The target was an ASCH domain-containing protein from Actinomycetes, possibly a single domain of it.

Target sequence: MWPRIGALRTLALGTPGELRATLNTLVLAGVKTATAGRLAEYAEEGEELEQVGERLVLVDDNDALAGVVEITGVEVVRFGDVPWEFARAEGEGDRSIEEWRAGHSAYWARLGTPVDDDTPIVCLRLRLVSGGEGGVASGDLGT

Starting nanobody, numbered sequentially along the chain: QVQLQESGGGLVQAGGSLRLSCAASGNTSGILLTGWYRQAPGKEREFVAAITTKDFAYYADSVKGRFTISRDNAKNTVYLQMNSLKPEDTAVYYCASGGQKYWGQGTQVTVSS

A model of the two together, with the target as the first chain:
């Protein structure tokens, strides 16, 4: 089962280190509004799919709160059927669905959990609800 | 509230087949994933198979090709067809929904050699 902070499940993006920091920055900037995972992980961990309206705690490498997101969409599709508009919403710089598939295929292969076109993928849509502890710089309001 | 009831367990010789059923009752809205888990004596419970409400399925490597998970939405029932059973498949089989939020009581499967 995935960790909780309070009543909320945590969302740990990518692998620890630079990738996670980059993905978290994209969510905090409002650029990344989607994320994809393997259905296999949910099944093996005994976790239900997220539900629309559910809040998750975005975490850093220390499992500390980096922000809070709200799930705005949940869909399971075959990897080969992930639509371009979802890949665009991931905000990770892919220029085509082919580029997105190649990048994600390579990512999961590096983790020892390779995928093919028939692999079920959980496609989450999300939005930032709040940034990390320590707050937004309020001094940026005057310009 | 969701209640889950397993049925279909029993004793079978190696190479045989069984079909397990998991009937759900109560308010199943918001349940998207239902799975089968098993626990052999002295071992931890392990994942067997899972299915979504749109029929996407996933299987543990140890059962892939031998077991088939399916669902009947009209009956709120999930099935596990177990073929080519082996003695190592002997366990209590549990159905779970909402991830691990709701559990059935389990049904015994015993595969004799």
């Amino acid at each position: 089962m995935w960790p909780r902070i309070g009543a909320l499940r945590t969302l740990a993006l990518g692998t620890p280190g630079e990738l996670r920091a980059t993905l978290n920055t994209l969510v905090l900037a409002g650029v990344k509004t989607a994320t994809a995972g393997r259905l296999a992980e949910y099944a093996e961990e005994g976790e239900e799919l997220e539900q629309v309206g559910e809040r998750l705690v975005l975490v850093d490498d220390n499992d500390a709160l980096a922000g809070v997101v709200e799930i705005t969409g949940v869909e399971v599709v075959r990897f080969g059927d992930v639509p371009w508009e979802f890949a665009r919403a991931e905000g990770e710089g892919d220029r085509s669905i082919e580029e997105w598939r190649a990048g994600h295929s390579a990512y999961w292969a590096r983790l020892g959990t390779p995928v093919d076109d028939d692999t079920p993928i959980v496609c989450l849509r999300l939005r930032l609800v709040s940034g990390g502890e320590g707050g937004v710089a309020s001094g940026d309001l005057g310009t | 509230q969701v209640q889950l009831q397993e049925s279909g367990g029993g004793l079978v010789q190696a190479g045989g087949s069984l079909r397990l059923s998991c009937a759900a009752s109560g308010n199943t809205s918001g349940i998207l994933l239902t799975g089968w888990y098993r626990q052999a004596p002295g071992k931890e419970r392990e994942f067997v198979a899972a299915i979504t409400t749109k029929d996407f399925a996933y299987y543990a490597d140890s059962v892939k090709g031998r077991f088939t998970i399916s669902r009947d939405n009209a009956k709120n029932t999930v099935y596990l067809q177990m073929n080519s059973l082996k003695p190592e498949d002997t366990a209590v089989y549990y159905c779970a929904s909402g991830g691990q939020k709701y559990w059935g009581q389990g049904t015994q499967v015993t595969v004799s050699s």

All structures and binding changes described here came from a computational model that assessed predicted interfaces, and none was measured.

The first step, Gly98Leu in the binder's CDR3, was predicted to impair binding severely relative to the starting design, which remained the baseline. Gly98 had only grazed target Glu48, and the variant could not be placed reliably. A branched side chain may not have fitted so near the target loop.

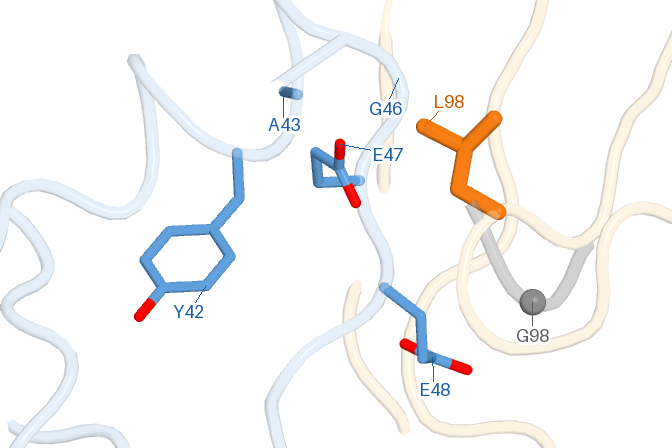
Gly98Leu overlaid on the earlier pose, with the old side chain gray, the new one orange and target residues, including Gly46 and Glu48, blue. Each close-up shows one of several predicted models, with close polar atoms joined by dashes; the discussion ignores those that don't recur across predictions.

Step 2 combined Leu33His in CDR1 with Thr52Gly in CDR2 and was strongly disfavored by the calculation. Leu33 had packed against target Tyr42 and hydrogen-bonded to Glu48 through its backbone, while Thr52 had rested on target Leu39. No dependable pose emerged. Both substitutions plausibly weakened nonpolar packing, but their effects could not be separated.

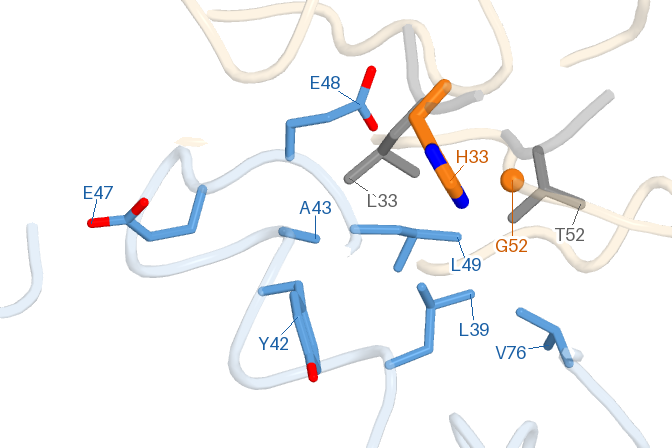
Leu33His and Thr52Gly overlaid on the earlier pose, with target Leu39, Tyr42 and Glu48.

In step 3, Phe56Leu in CDR2 underperformed badly in silico. The phenyl ring had covered a hydrophobic strand patch formed by target Val76, Val77 and Pro120. The binding mode became uncertain, perhaps because the smaller leucine anchored this baseline too weakly.

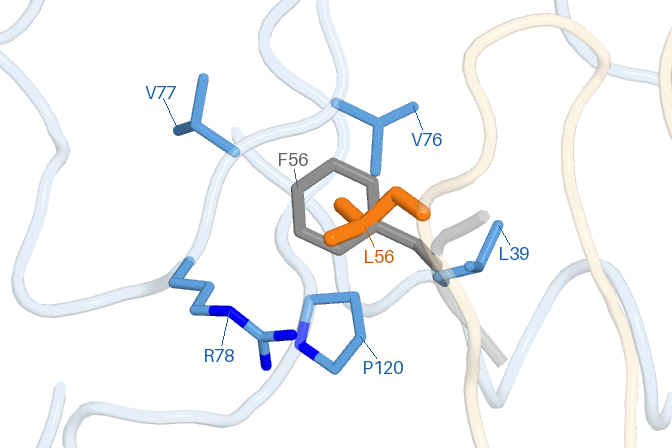
Phe56Leu with target Val76, Val77 and Pro120.

With Phe56Tyr, in step 4, the modelled interface deteriorated sharply and no reliable pose was found. Tyrosine kept the ring, so its added hydroxyl may have been too polar or too long for the same patch.

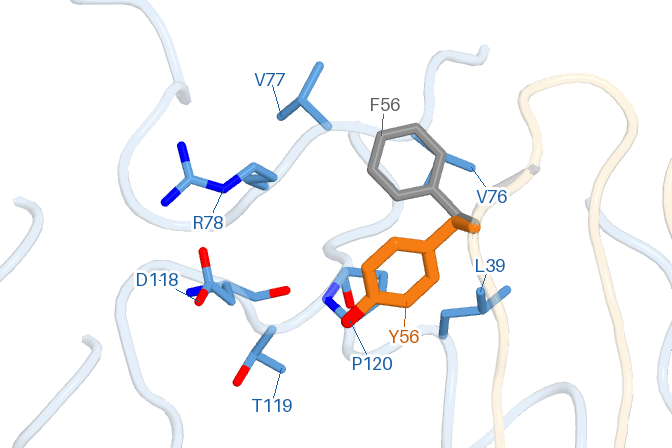
Phe56Tyr overlaid on the earlier pose, with target Val76, Val77 and Pro120.

Step 5, Gln100Thr in CDR3, was predicted to improve binding and gave a new baseline. Like glutamine, threonine packed against target Gly46 and shared a backbone-to-backbone hydrogen bond with it. It also added a hydrogen bond to the Gly46 backbone, probably because its short side chain held a hydroxyl close to the paired main chains.

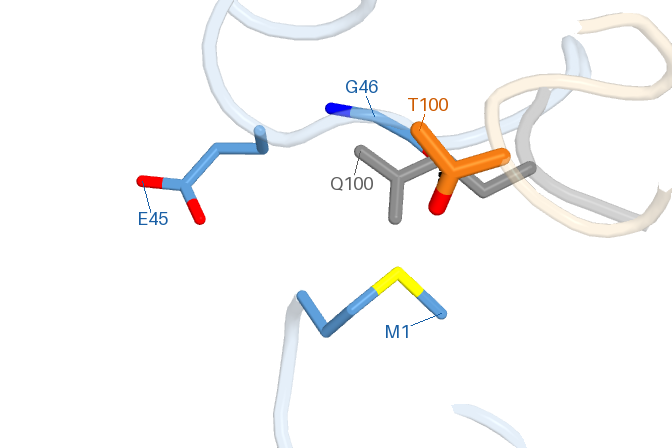
Gln100Thr with target Met1, Glu45 and Gly46.

Thr28Ile in CDR1, tested in step 6, was predicted to be very harmful. Thr28 had made no lasting contact with the target, yet the variant lacked a trustworthy pose. The contacts did not explain this result.

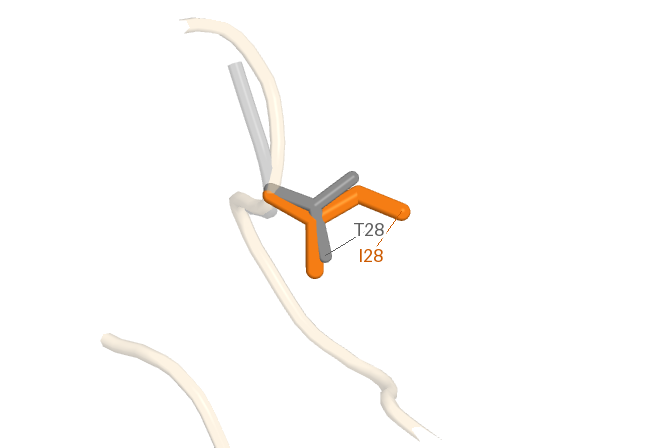
Thr28Ile overlaid on the earlier pose, with no target residue close enough to be drawn.

The calculation strongly disfavored Gly98Asn in step 7. Glycine had brushed target Gly46 and Glu48, and the variant could not be positioned with confidence. Since polar and nonpolar replacements had both fared poorly, CDR3 probably relied on glycine's small size or backbone flexibility.

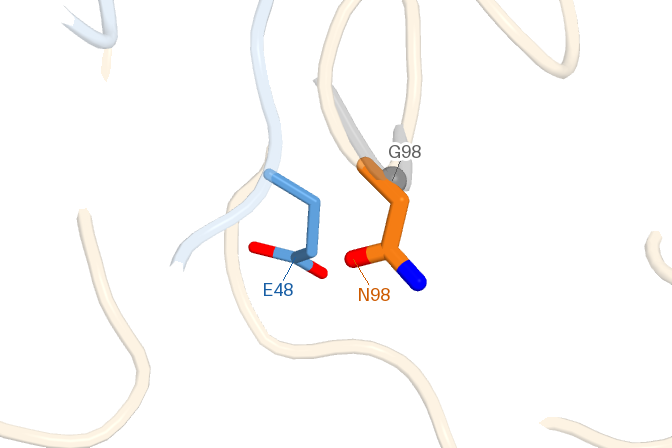
Gly98Asn overlaid on the earlier pose, with target Glu48.

Step 8 paired Ile31Val in CDR1 with Phe56Met and greatly underperformed in silico, leaving no credible pose. Ile31 had made only glancing contact with target Glu48, whereas Phe56 had covered the strand patch. Loss of the ring was the likelier cause, although this step could not establish that.

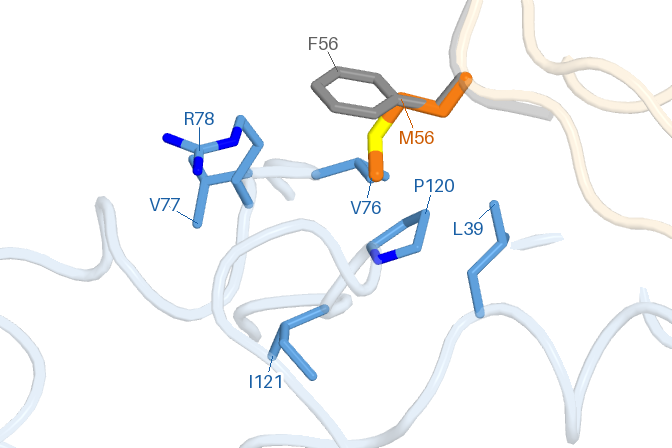
Phe56Met overlaid on the earlier pose, with target Val76, Val77 and Pro120.

In step 9, Leu33Arg was predicted to impair binding greatly, and the pose became unreliable. Despite the acidic target residues nearby, a long, charged side chain apparently could not replace leucine's compact packing against target Tyr42.

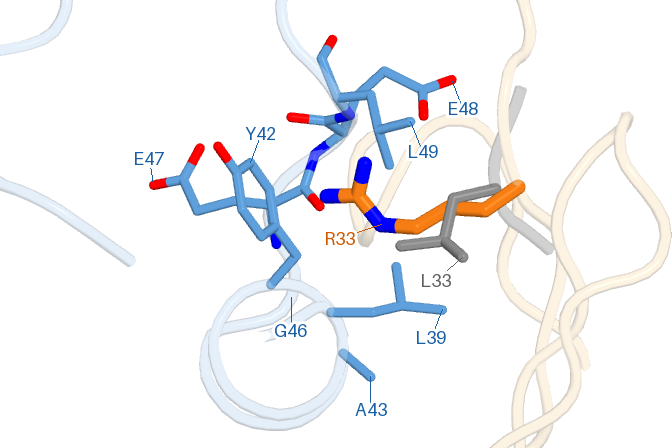
Leu33Arg overlaid on the earlier pose, with target Tyr42, Glu47 and Glu48.

Phe56Met alone, in step 10, made the modelled interface deteriorate steeply. Again no convincing pose resulted, so this substitution was enough to account for step 8. Flexible methionine may have covered target Val76, Val77 and Pro120 less well than a rigid ring.

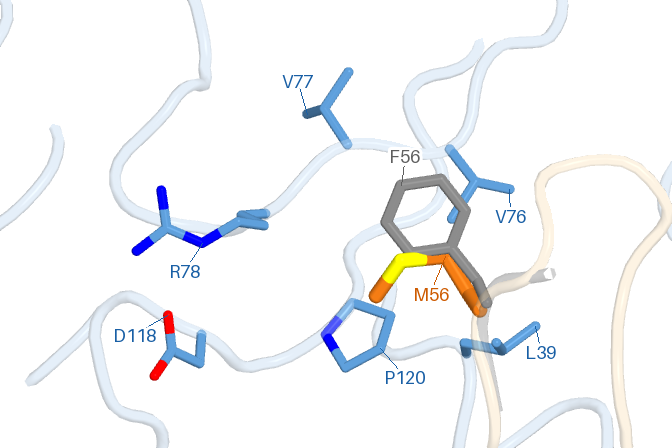
Phe56Met overlaid on the earlier pose, with target Leu39, Val76, Val77 and Pro120.

Step 11 introduced Leu32Asn in CDR1 and Asp55Gly in CDR2, which together were strongly favored by the calculation and entered the baseline. Asn32 kept the backbone hydrogen bond to target Glu48 but gave up leucine's packing on Glu48 and Leu49. Binder position 55 had no persistent target contact before or after. The contacts therefore did not explain the gain, and neither substitution could be credited alone. Removing a negative charge near an acidic target, or easing the CDR2 turn, might have contributed.

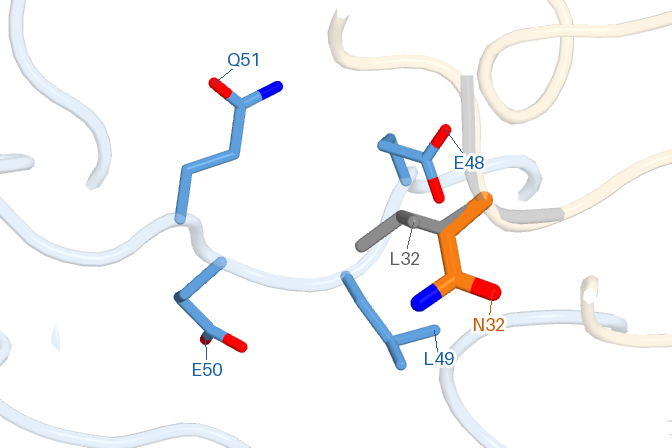
Leu32Asn with target Glu48, Leu49 and Gln51.

Tyr58Ala in CDR2, in step 12, outperformed the baseline by a wide margin in silico and was carried forward. Tyrosine had lain against target Ala40, Ala43 and Glu44 and hydrogen-bonded to Glu44, whereas alanine packed on Leu39 and Ala40. Binder Leu33 gained packing on target Ala43, and framework Phe47 on target Glu44. Removing the ring probably let the helix sit closer, outweighing the lost hydrogen bond.

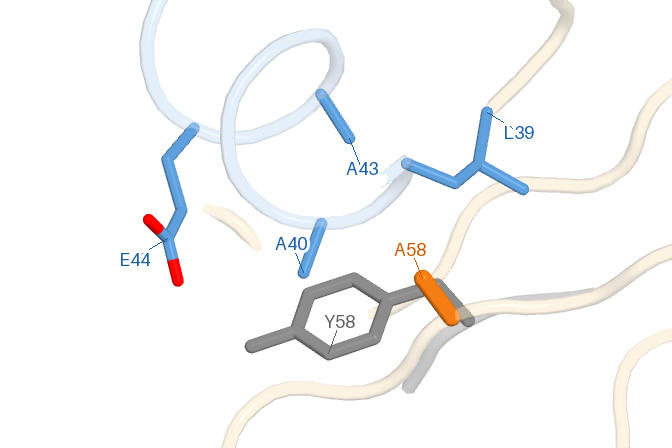
Tyr58Ala with target Leu39, Ala40, Ala43 and Glu44.

In step 13, Leu33Phe was predicted to be highly harmful. Phenylalanine retained the backbone bond to target Glu48 and the packing on Tyr42 and Ala43, but exchanged Leu49 for Leu39. Together with the histidine and arginine variants, this suggested that the site required leucine's shape as well as its hydrophobicity.

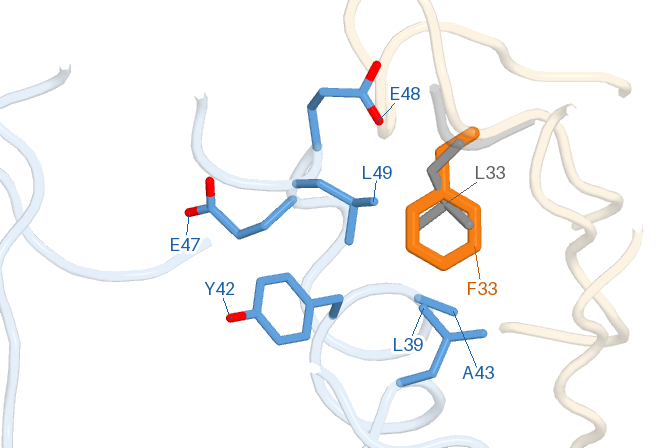
Leu33Phe with target Leu39, Tyr42, Ala43 and Leu49.

Step 14 revisited Phe56Leu, which was now predicted to be harmless but offered no advantage, so phenylalanine stayed. Leucine reached the same target residues, Val76, Val77 and Pro120. Binder Thr52 gained packing on target Val76, and binder Leu33 shifted from target Ala43 to Leu39. The contrast with step 3 suggested that the intervening substitutions had reduced the dependence on the ring.

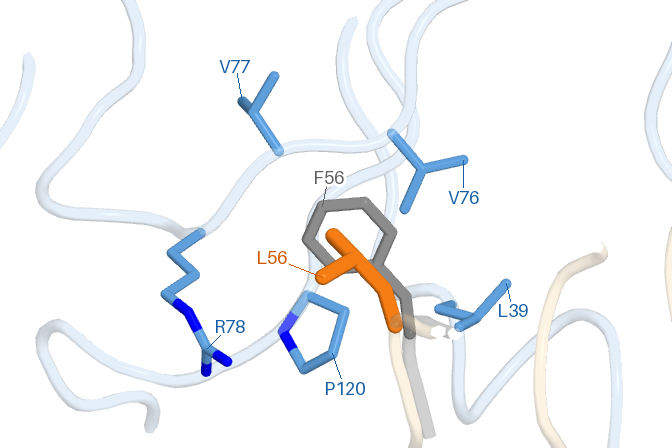
Phe56Leu with target Val76, Val77 and Pro120.

Retested in step 15, Gly98Asn again underperformed heavily in silico. Asparagine merely skimmed target Glu48, while binder Thr100 lost its additional bond to target Gly46, and binder Leu33 left target Tyr42 and Ala43 for Leu39. The added side chain appeared to disturb neighboring contacts without supplying useful ones.

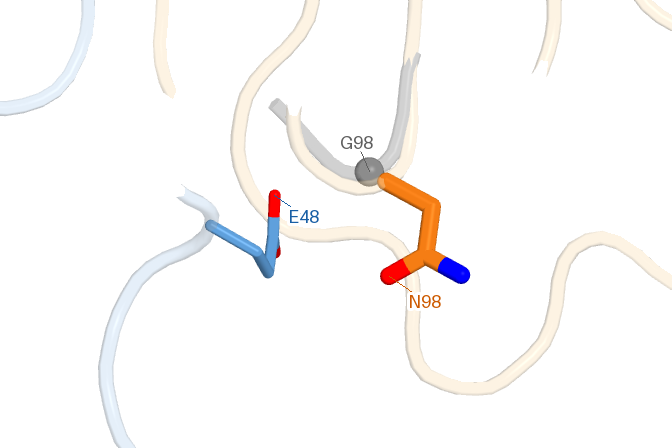
Gly98Asn with target Glu48.

Step 16, Ala58Ser with the reversion Thr100Gln, was predicted to impair binding. Ser58 kept contact with target Ala40 but lost Leu39, and Gln100 lacked threonine's extra bond to target Gly46. The reversion was consistent with step 5, so the cost of serine itself remained uncertain.

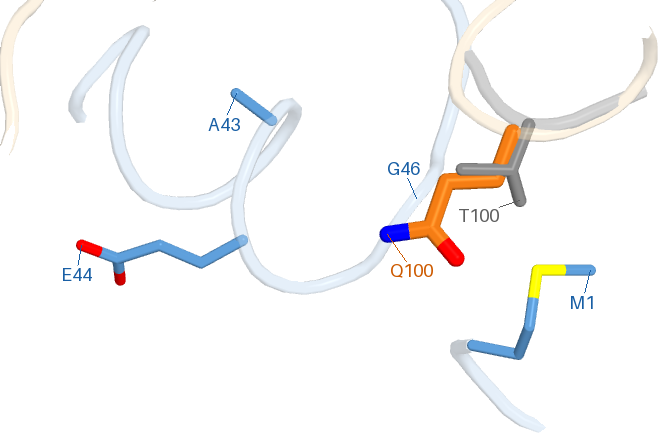
Thr100Gln with target Ala43, Glu44 and Gly46.

The modelled interface deteriorated greatly with Gly99Leu in CDR3, in step 17. Glycine had lightly touched target Gly46, Glu47 and Glu48, whereas leucine packed on Ala43 and Gly46. However, binder Thr100 lost its main-chain pairing with Gly46, and binder Leu33 traded packing on target Tyr42 and Ala43 for Leu39 and Glu48. The bulk probably pushed CDR3 out of register.

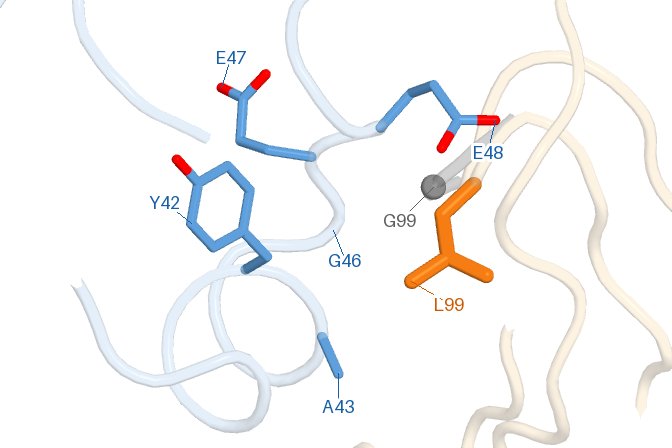
Gly99Leu with target Ala43, Gly46 and Glu48.

In step 18, Ala57Thr in CDR2 left predicted binding essentially unchanged and was not adopted. Both residues made only marginal contact with target Leu39 and Pro120, and binder Ala58 lost its packing on Leu39. This peripheral position seemed to tolerate a slightly larger side chain without benefiting from it.

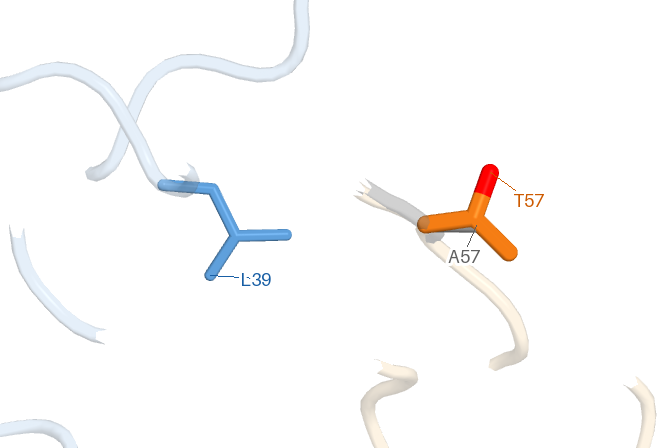
Ala57Thr with target Leu39.

The best design was that of step 12, carrying Leu32Asn, Asp55Gly, Tyr58Ala and Gln100Thr. Its interface was modelled with confidence, and it far outperformed the starting nanobody in silico.

Final sequence: QVQLQESGGGLVQAGGSLRLSCAASGNTSGINLTGWYRQAPGKEREFVAAITTKGFAAYADSVKGRFTISRDNAKNTVYLQMNSLKPEDTAVYYCASGGTKYWGQGTQVTVSS

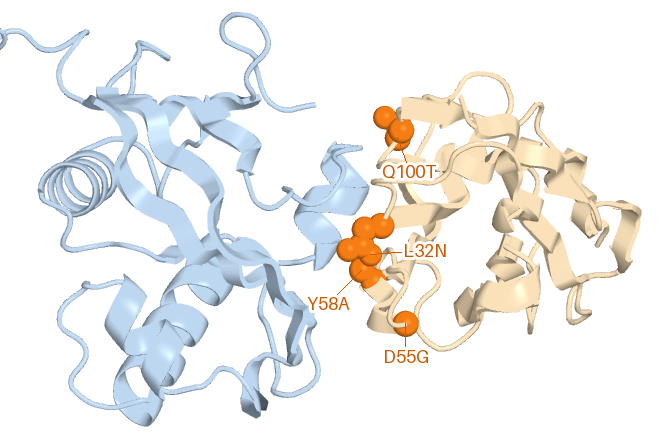
The final complex, with the target pale blue, the binder pale orange and side chains that differ from the start as orange spheres.

Overall, the predictions favored a close fit to the target helix around Leu39 to Glu44 and to the loop that follows it. On the helix, the binder needed leucine at position 33 against target Tyr42 and Ala43, also reaching loop residue Leu49, and preferred alanine at position 58 against target Leu39 and Ala40. Binder Thr52 and Phe47 supplied further packing, and binder Tyr37 bonded to the target's Ala43 backbone. The loop was held largely through main-chain hydrogen bonds, from binder Gly30 to target Gln51, from binder residues 32 and 33 to target Glu48, and from binder position 100 to target Gly46, where threonine added a further bond. The target's Val76, Val77 and Pro120 patch called for a hydrophobic residue at binder position 56, most dependably phenylalanine, with leucine tolerated only in the improved design. Asn32 and Gly55 were favored as a pair. The calculations argued against replacing binder Gly98 or Gly99, against aromatic or charged residues at position 33, and against tyrosine at 58, tyrosine or methionine at 56, and isoleucine at 28.